How does a small helical protein grip an acidic surface that also displays hydrophobic side chains? That is the problem posed by this site on a phage protein, where leucines, isoleucines and phenylalanines lie among carboxylates and amides. A binder has to cover the greasy groups without stranding the polar ones away from water.

Target sequence: MSEPVDIDNDEEEFAENTLIEAIENQIANDNPPAAKATFNKLTLVGYEREEILNLMAHVLAVEIDAILEEDRAFDTQWYEAALRALPELPPEKQ

Starting minibinder, 71 residues: SMSLEEKLEKLLERLEEIFEEAEEREEKGEMSEKERKRVERYVRIYNVLKENPGDEFLVENLITYAEKFLQ

Structure prediction before any mutation:
Amino acid sequence: MSEPVDIDNDEEEFAENTLIEAIENQIANDNPPAAKATFNKLTLVGYEREEILNLMAHVLAVEIDAILEEDRAFDTQWYEAALRALPELPPEKQ
Amino acid sequence: SMSLEEKLEKLLERLEEIFEEAEEREEKGEMSEKERKRVERYVRIYNVLKENPGDEFLVENLITYAEKFLQ
């Protein structure tokens, strides 16, 4: 009996849950400045910690996916702008 | 705690081990499509890190990403 390919598992492993620690490190180090600023803003607006971290992890996942697909360096300017736009999520990059 | 350079060095070594193991599994016909795509993503991570070792923000985030994925 062959097992089916689990496409959903691959996407989840590269998405929000994988990157929560990275987001927590960015907030703790205040690097980039938009990370702590965004966390604080969304906390004041009334979002739960877990939801904030998942939103921010999604933004990071979009950029990491783009870096790996395009074989390029991190676009910090785009990343910080996308964080500051939360809770509005960026479109998926191709 | 380990320095960023030490973490990078250890990750690159671990990825090279993974590539050797994947080659052996591929030769034996033991690689699923899911596993193959996973190894391809590791290769892309490896190449970006090798080409940008001095970009500390990139390196730190990719190491964190890869270490969680490898656990």

The binder meets the target with its second and third helices. All structures and binding outcomes here are computed, not measured.

## Candidate 1: position 57

We start with Phe57 to Tyr in the binder's third helix, where the phenyl ring lies against target Gln26, Asn31, Pro32 and Phe74. Interaction with the target is predicted to be strongly disfavoured, and Phe57 stays. No reliable binding arrangement emerges, perhaps because the added hydroxyl lacks room or a partner.

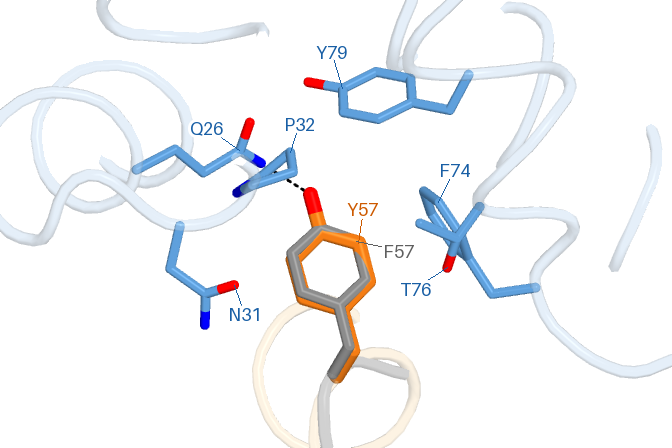
Phe57 to Tyr, with the old side chain gray, the new one orange, and target residues including Gln26, Asn31, Pro32 and Phe74 blue. The close-ups each come from a single predicted structure, whose polar contacts are dashed; the description keeps to bonds found in a majority of the models.

## Candidate 2: position 57

Phe57 to Leu replaces the same ring, among the same neighbours, with a branched aliphatic group. This greatly stabilizes the modelled complex and becomes the working design. Leucine keeps target Asn31, Pro32 and Phe74 and trades Gln26 for Thr76. Binder Asn52 now reaches target Ala73 and binder Asp55 hydrogen-bonds to the target's Phe74 backbone, although binder Tyr65 loses target Thr18. The smaller side chain probably lets the binder's adjoining loop settle closer.

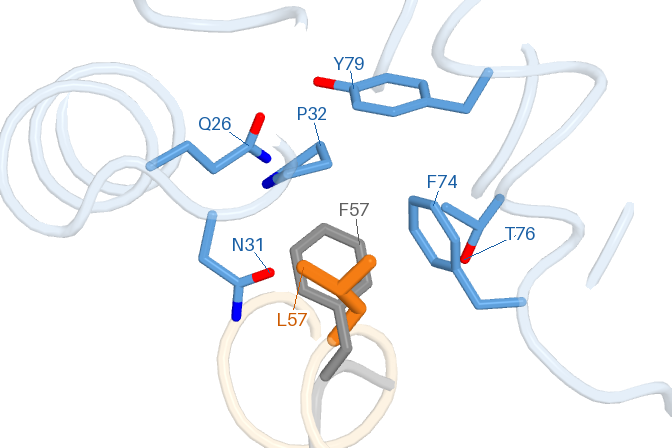
Phe57 to Leu beside target Asn31, Pro32, Phe74 and Thr76.

## Candidate 3: positions 58, 65 and 68

The third helix takes Leu58 to Asn, Tyr65 to Lys and Lys68 to Tyr. Leu58 touches target Ile67, Tyr65 covers target Leu19 and Ile64, and Lys68 lies along target Thr18 and pairs with Glu21. Together the substitutions loosen predicted binding severely and are dropped. The binder has no dependable placement; lost hydrophobic cover and a lost salt bridge could both contribute.

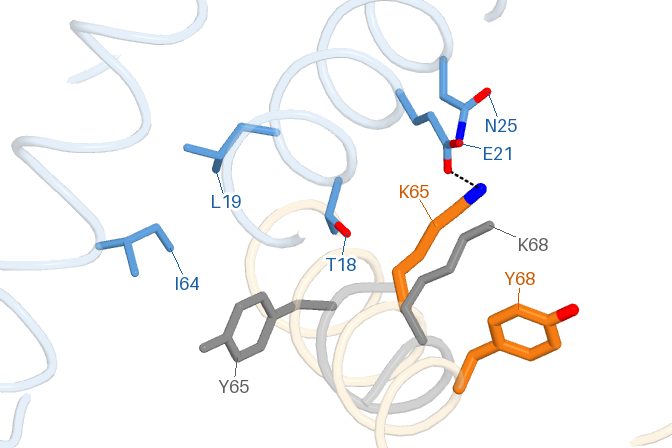
Tyr65 to Lys and Lys68 to Tyr near target Thr18, Leu19, Glu21 and Ile64.

## Candidate 4: positions 55, 57 and 61

Asp55 to Asn and Leu57 to Glu alter the contacts around target Phe74, while Asn61 to Ser shortens a third-helix residue hydrogen-bonded to target Gln26. Computed recognition of the target is far poorer, so none is kept. Without a trustworthy complex the cause is uncertain, but a carboxylate against target Pro32 and Phe74 is a natural suspect.

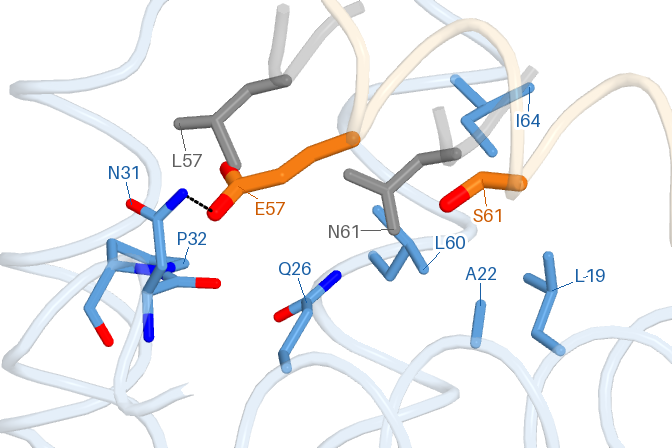
Leu57 to Glu and Asn61 to Ser with target Gln26, Pro32, Leu60 and Ile64.

## Candidate 5: positions 34, 51 and 61

Next come Lys34 to Arg, Glu51 to Ser and Asn61 to Glu. In the second helix, Lys34 has no lasting partner and Glu51 sits near target Asp71; Asn61 bonds to target Gln26. The binder is expected to bind far more loosely, and the set is discarded. No clear docking remains, possibly because Glu61 brings charge close to target Leu60 and Ile64.

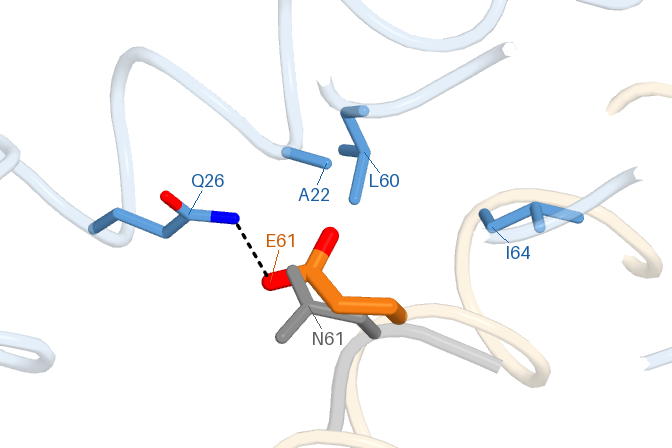
Asn61 to Glu among target Ala22, Gln26, Leu60 and Ile64.

## Candidate 6: positions 41, 48 and 57

This combines Arg41 to Lys, Val48 to Ser and Leu57 to Trp. On the second helix, Arg41 pairs with target Asp65 and touches Leu68, while Val48 meets target Ile67 and Asp71. Leu57 occupies its niche by target Pro32. Interaction is predicted to be heavily disfavoured, and the working design stands. The binder finds no convincing seat. Tryptophan may be too bulky, though serine also gives up hydrophobic surface.

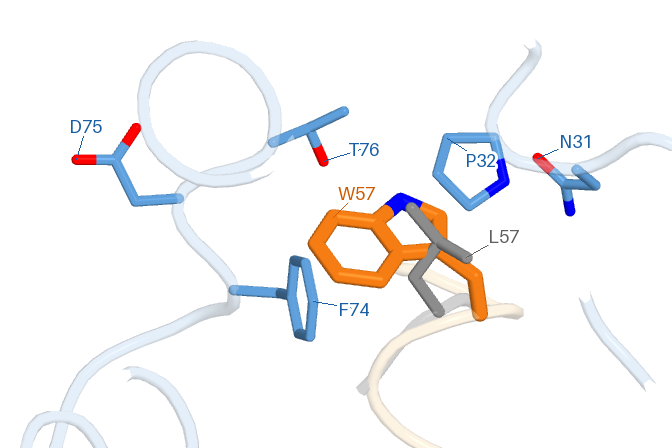
Leu57 to Trp, superimposed on the earlier design's pose, with target Asn31, Pro32, Phe74 and Thr76.

## Candidate 7: position 41

Arg41 to Lys now comes alone, changing the partner of target Asp65 and Leu68. It leaves the modelled complex about as stable and is not adopted. Lysine loses the salt bridge and only grazes Leu68, so that ion pair seems dispensable. This points to position 48, 57 or both in the previous result.

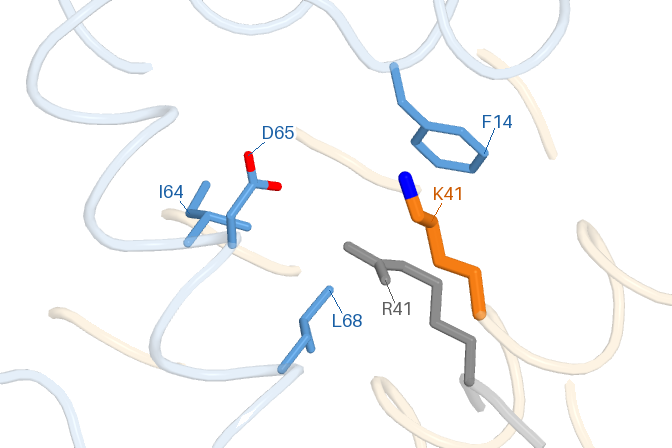
Arg41 to Lys near target Asp65 and Leu68.

## Candidate 8: position 28

Lys28 to Arg changes a first-helix residue with no persistent target contact. The substitution roughly preserves predicted binding, and lysine is retained. Arginine finds no partner either, as befits a position away from the interface.

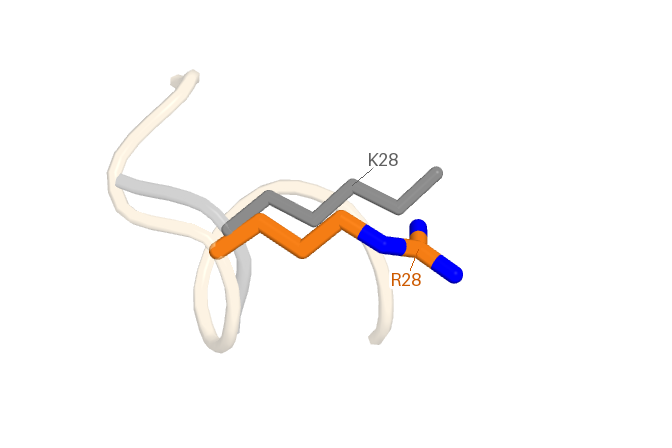
Lys28 to Arg, with the old binder laid onto the new pose and no target residue close enough to draw.

## Candidate 9: positions 51, 61 and 64

Here we have Glu51 to His, Asn61 to Ser and Thr64 to Ile. Glu51 faces the like charge of target Asp71, Asn61 bonds to target Gln26, and third-helix Thr64 rests on target Glu21 and Ala22. Predicted recognition is better, and all three enter the working design.

His51 hydrogen-bonds to Asp71, Ser61 tucks against target Leu60 and Ile64, and the binder's new Ile64 keeps threonine's partners. Nearby packing adjusts: binder Val48 gains target Leu68, binder Leu58 gains target Phe74, and binder Leu57 exchanges target Asn31 and Thr76 for Gln26. Relieved repulsion and closer nonpolar packing are both plausible, but their shares cannot be separated.

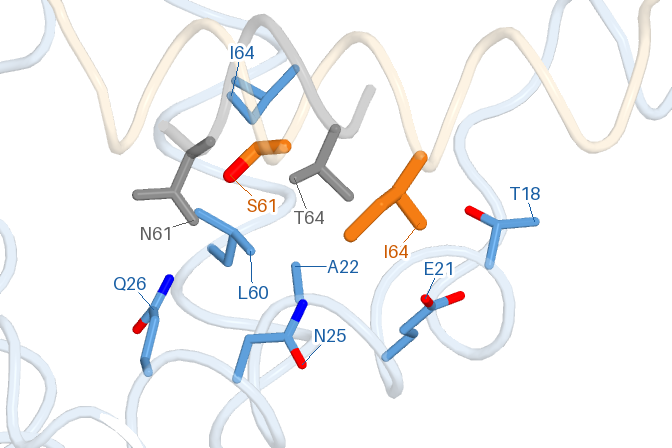
Asn61 to Ser and Thr64 to Ile with target Glu21, Ala22, Gln26, Leu60 and Ile64.

## Candidate 10: position 52

Asn52 to Tyr enlarges the binder loop residue touching target Ala73. The binder is expected to bind much as before, so Asn52 remains. Tyrosine spreads over target Asp71, Arg72 and Ala73 and hydrogen-bonds to the Asp71 backbone. The contacts do not explain why this brings no gain.

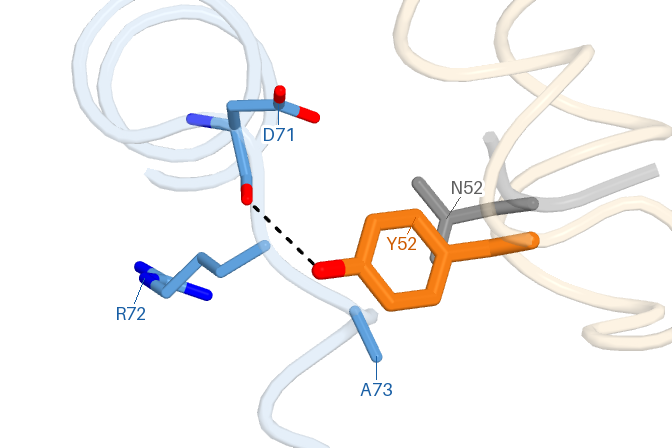
Asn52 to Tyr beside target Asp71, Arg72 and Ala73.

## Candidate 11: position 51

His51 to Phe exchanges the imidazole bonded to target Asp71 for a phenyl ring. Interaction is predicted to be disfavoured, and histidine stays. Phenylalanine makes no sustained contact, suggesting that histidine's value lies in hydrogen bonding to the carboxylate more than in being a ring.

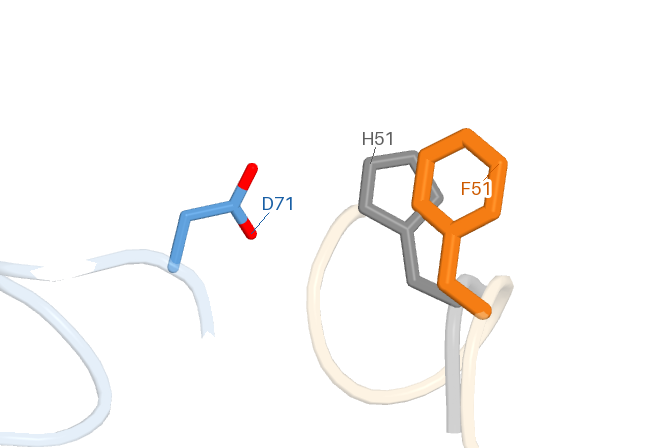
His51 to Phe next to target Asp71.

## Candidate 12: position 69

Phe69 to Tyr adds a hydroxyl near the end of the third helix, where the ring touches target Glu11. Computed stability is essentially unchanged, and the substitution is left behind. Tyrosine holds no regular contact, so the touch on Glu11 was probably worth little.

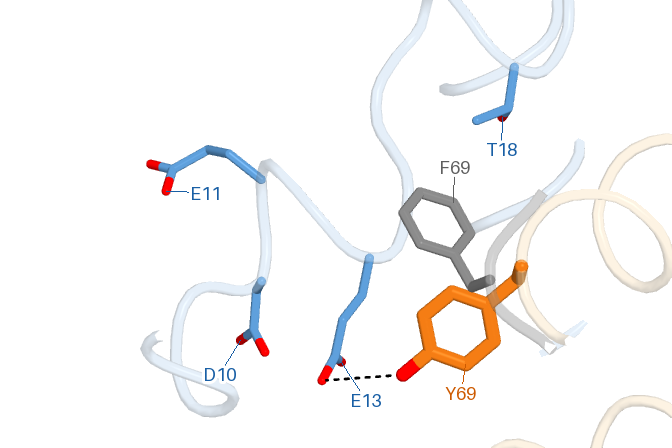
Phe69 to Tyr with target Asp10, Glu11, Glu13 and Thr18.

## Candidate 13: position 38

Arg38 to Lys alters a second-helix residue with no stable target partner. Built into the working design, it leaves predicted binding about level and is not kept. Lysine carries the same charge and is equally unengaged.

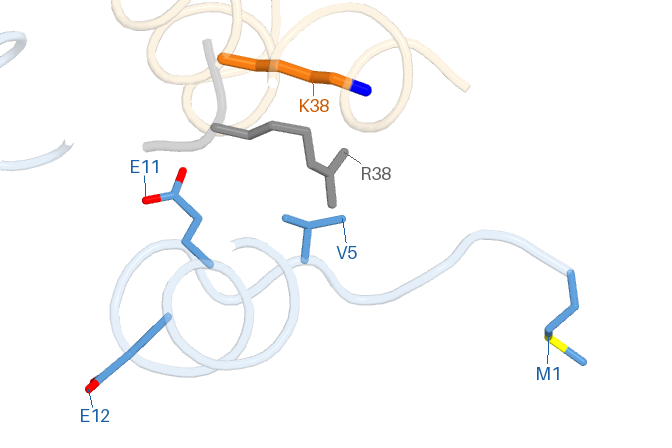
Arg38 to Lys with target Met1, Val5, Glu11 and Glu12.

## Candidate 14: positions 37, 39 and 41

The second helix receives Lys37 to Ile, Val39 to Thr and Arg41 to Phe. Of the old residues, only Arg41 engages the target, through Asp65. Modelled recognition is intact but no better, so the working design stands. The binder shifts, with Phe41 on target Leu68, Ile37 brushing target Glu3 and Tyr65 regaining target Thr18. New packing may offset the lost salt bridge, or neither may matter much.

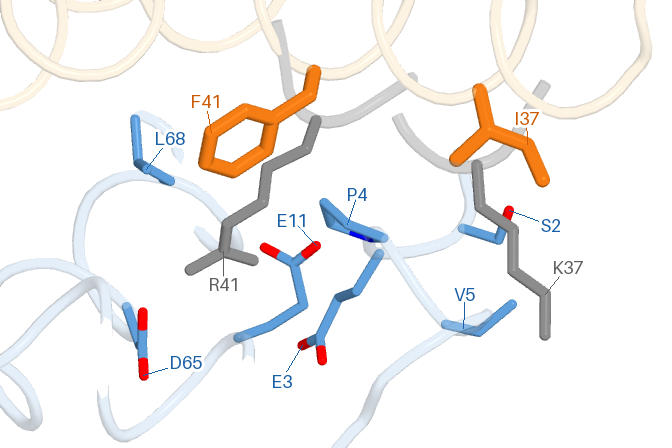
Arg41 to Phe and Lys37 to Ile with target Glu3, Asp65 and Leu68.

## Candidate 15: positions 48, 55 and 64

Val48 to Tyr, Asp55 to Tyr and Ile64 to Gln span the binder's face. Val48 contacts target Ile67, Leu68 and Asp71, Asp55 the target's Phe74 backbone, and Ile64 target Glu21 and Ala22. Binding is expected to be much looser, and all are dropped. No credible complex remains to inspect; crowding at 48 and loss of the backbone hydrogen bond are possible causes.

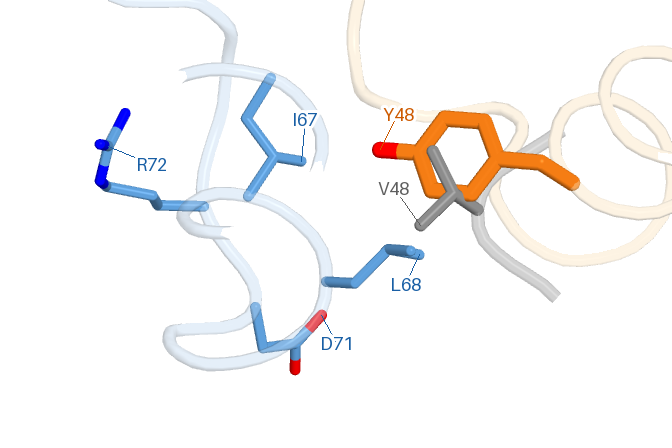
Val48 to Tyr beside target Ile67, Leu68, Asp71 and Arg72.

## Candidate 16: positions 45, 52 and 57

The substitutions are Ile45 to Pro, Asn52 to Glu and Leu57 to Gln. Second-helix Ile45 leans on target Leu68, Asn52 on target Ala73, and Leu57 on target Gln26, Pro32 and Phe74. Interaction is computed to be strongly disfavoured, and nothing carries forward. The binding mode is unresolved, and each change is suspect: proline can disrupt the helix, glutamate adds charge near target Asp71, and glutamine makes a hydrophobic contact polar.

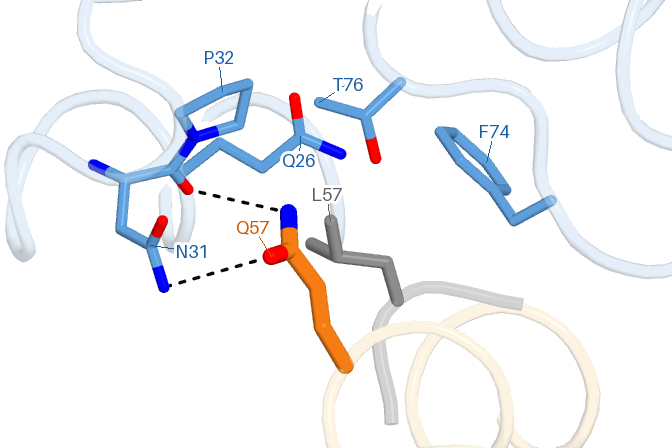
Leu57 to Gln among target Gln26, Asn31, Pro32 and Phe74.

## Candidate 17: positions 14, 38 and 48

Arg14 to Glu in the first helix and Arg38 to Met change residues without steady partners, while Val48 to Ala trims the contact with target Ile67, Leu68 and Asp71. The modelled complex is about as stable, and the set is not adopted. Alanine only skims those residues and the other two remain unengaged, so position 48 apparently tolerates a smaller nonpolar group.

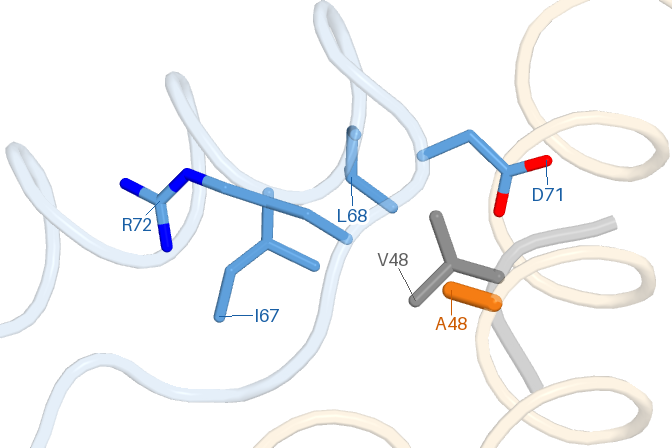
Val48 to Ala with target Ile67, Leu68 and Asp71.

## Candidate 18: positions 41, 65 and 69

Arg41 to Lys returns with Tyr65 to Leu and Phe69 to Met. Arg41 pairs with target Asp65, Tyr65 by now only grazes target Glu13, Thr18 and Leu19, and Phe69 touches target Glu11. The substitutions tighten predicted binding and all join the working design.

Leu65 sits on target Ala15 and Thr18, and Met69 on target Phe14. Binder Ile64 also gains target Thr18, and binder Lys68 gains target Phe14. Lys41 has only glancing contacts and was neutral alone in an earlier design. The gain therefore probably comes from the other two, individually or jointly, with aliphatic chains fitting this target helix better than the rings did.

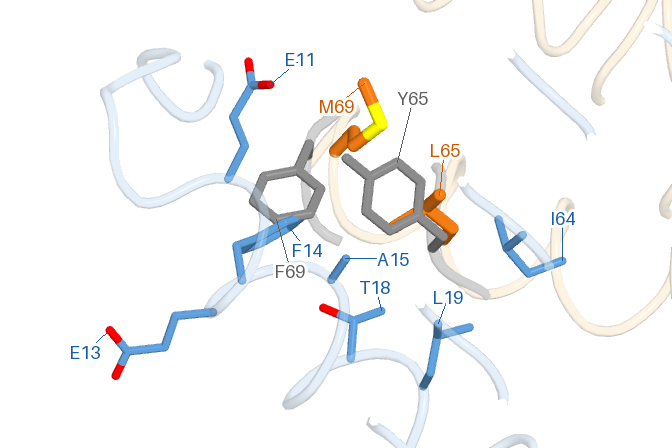
Tyr65 to Leu and Phe69 to Met with target Glu11, Phe14, Ala15 and Thr18.

## The resulting design and its interface

Candidate 18 is the best overall, with far better predicted binding than the start. It carries Lys41, His51, Leu57, Ser61, Ile64, Leu65 and Met69.

Final sequence: SMSLEEKLEKLLERLEEIFEEAEEREEKGEMSEKERKRVEKYVRIYNVLKHNPGDELLVESLIILAEKMLQ

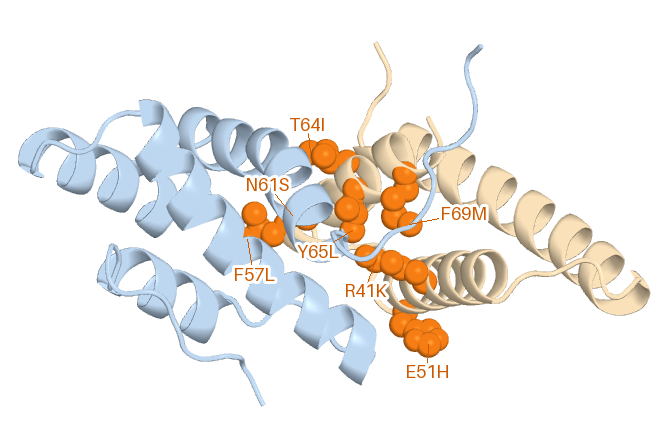
The whole final complex, with the target pale blue, the binder pale orange and side chains that differ from the start as orange spheres.

The predictions favour a binder face of moderately sized nonpolar side chains. The clearest case is position 57, against target Pro32 and Phe74, where leucine far outdoes phenylalanine and tyrosine does far worse than either. Binder Ile45, Val48, Leu58 and Leu62 cover the target's Ile64, Ile67 and Leu68, with a small serine at 61 alongside. Binder Ile64, Leu65 and Met69 follow the target helix from Phe14 to Ala22, although these three and Ser61 were favoured only in combinations.

At the rim, the models favour matched polar groups: histidine at 51 for target Asp71, and aspartate at 55 for the target's Phe74 backbone. Binder Arg44 pairs with target Glu69 but was never varied, while positions 28, 38 and 41 seem permissive.

What to avoid, on direct predicted evidence, is tyrosine at 57 and phenylalanine at 51. Less certainly, the combined substitutions argue against bulky or polar groups at 48 and 57, a polar group at 58, charge at 61 or 65, and proline within the second helix.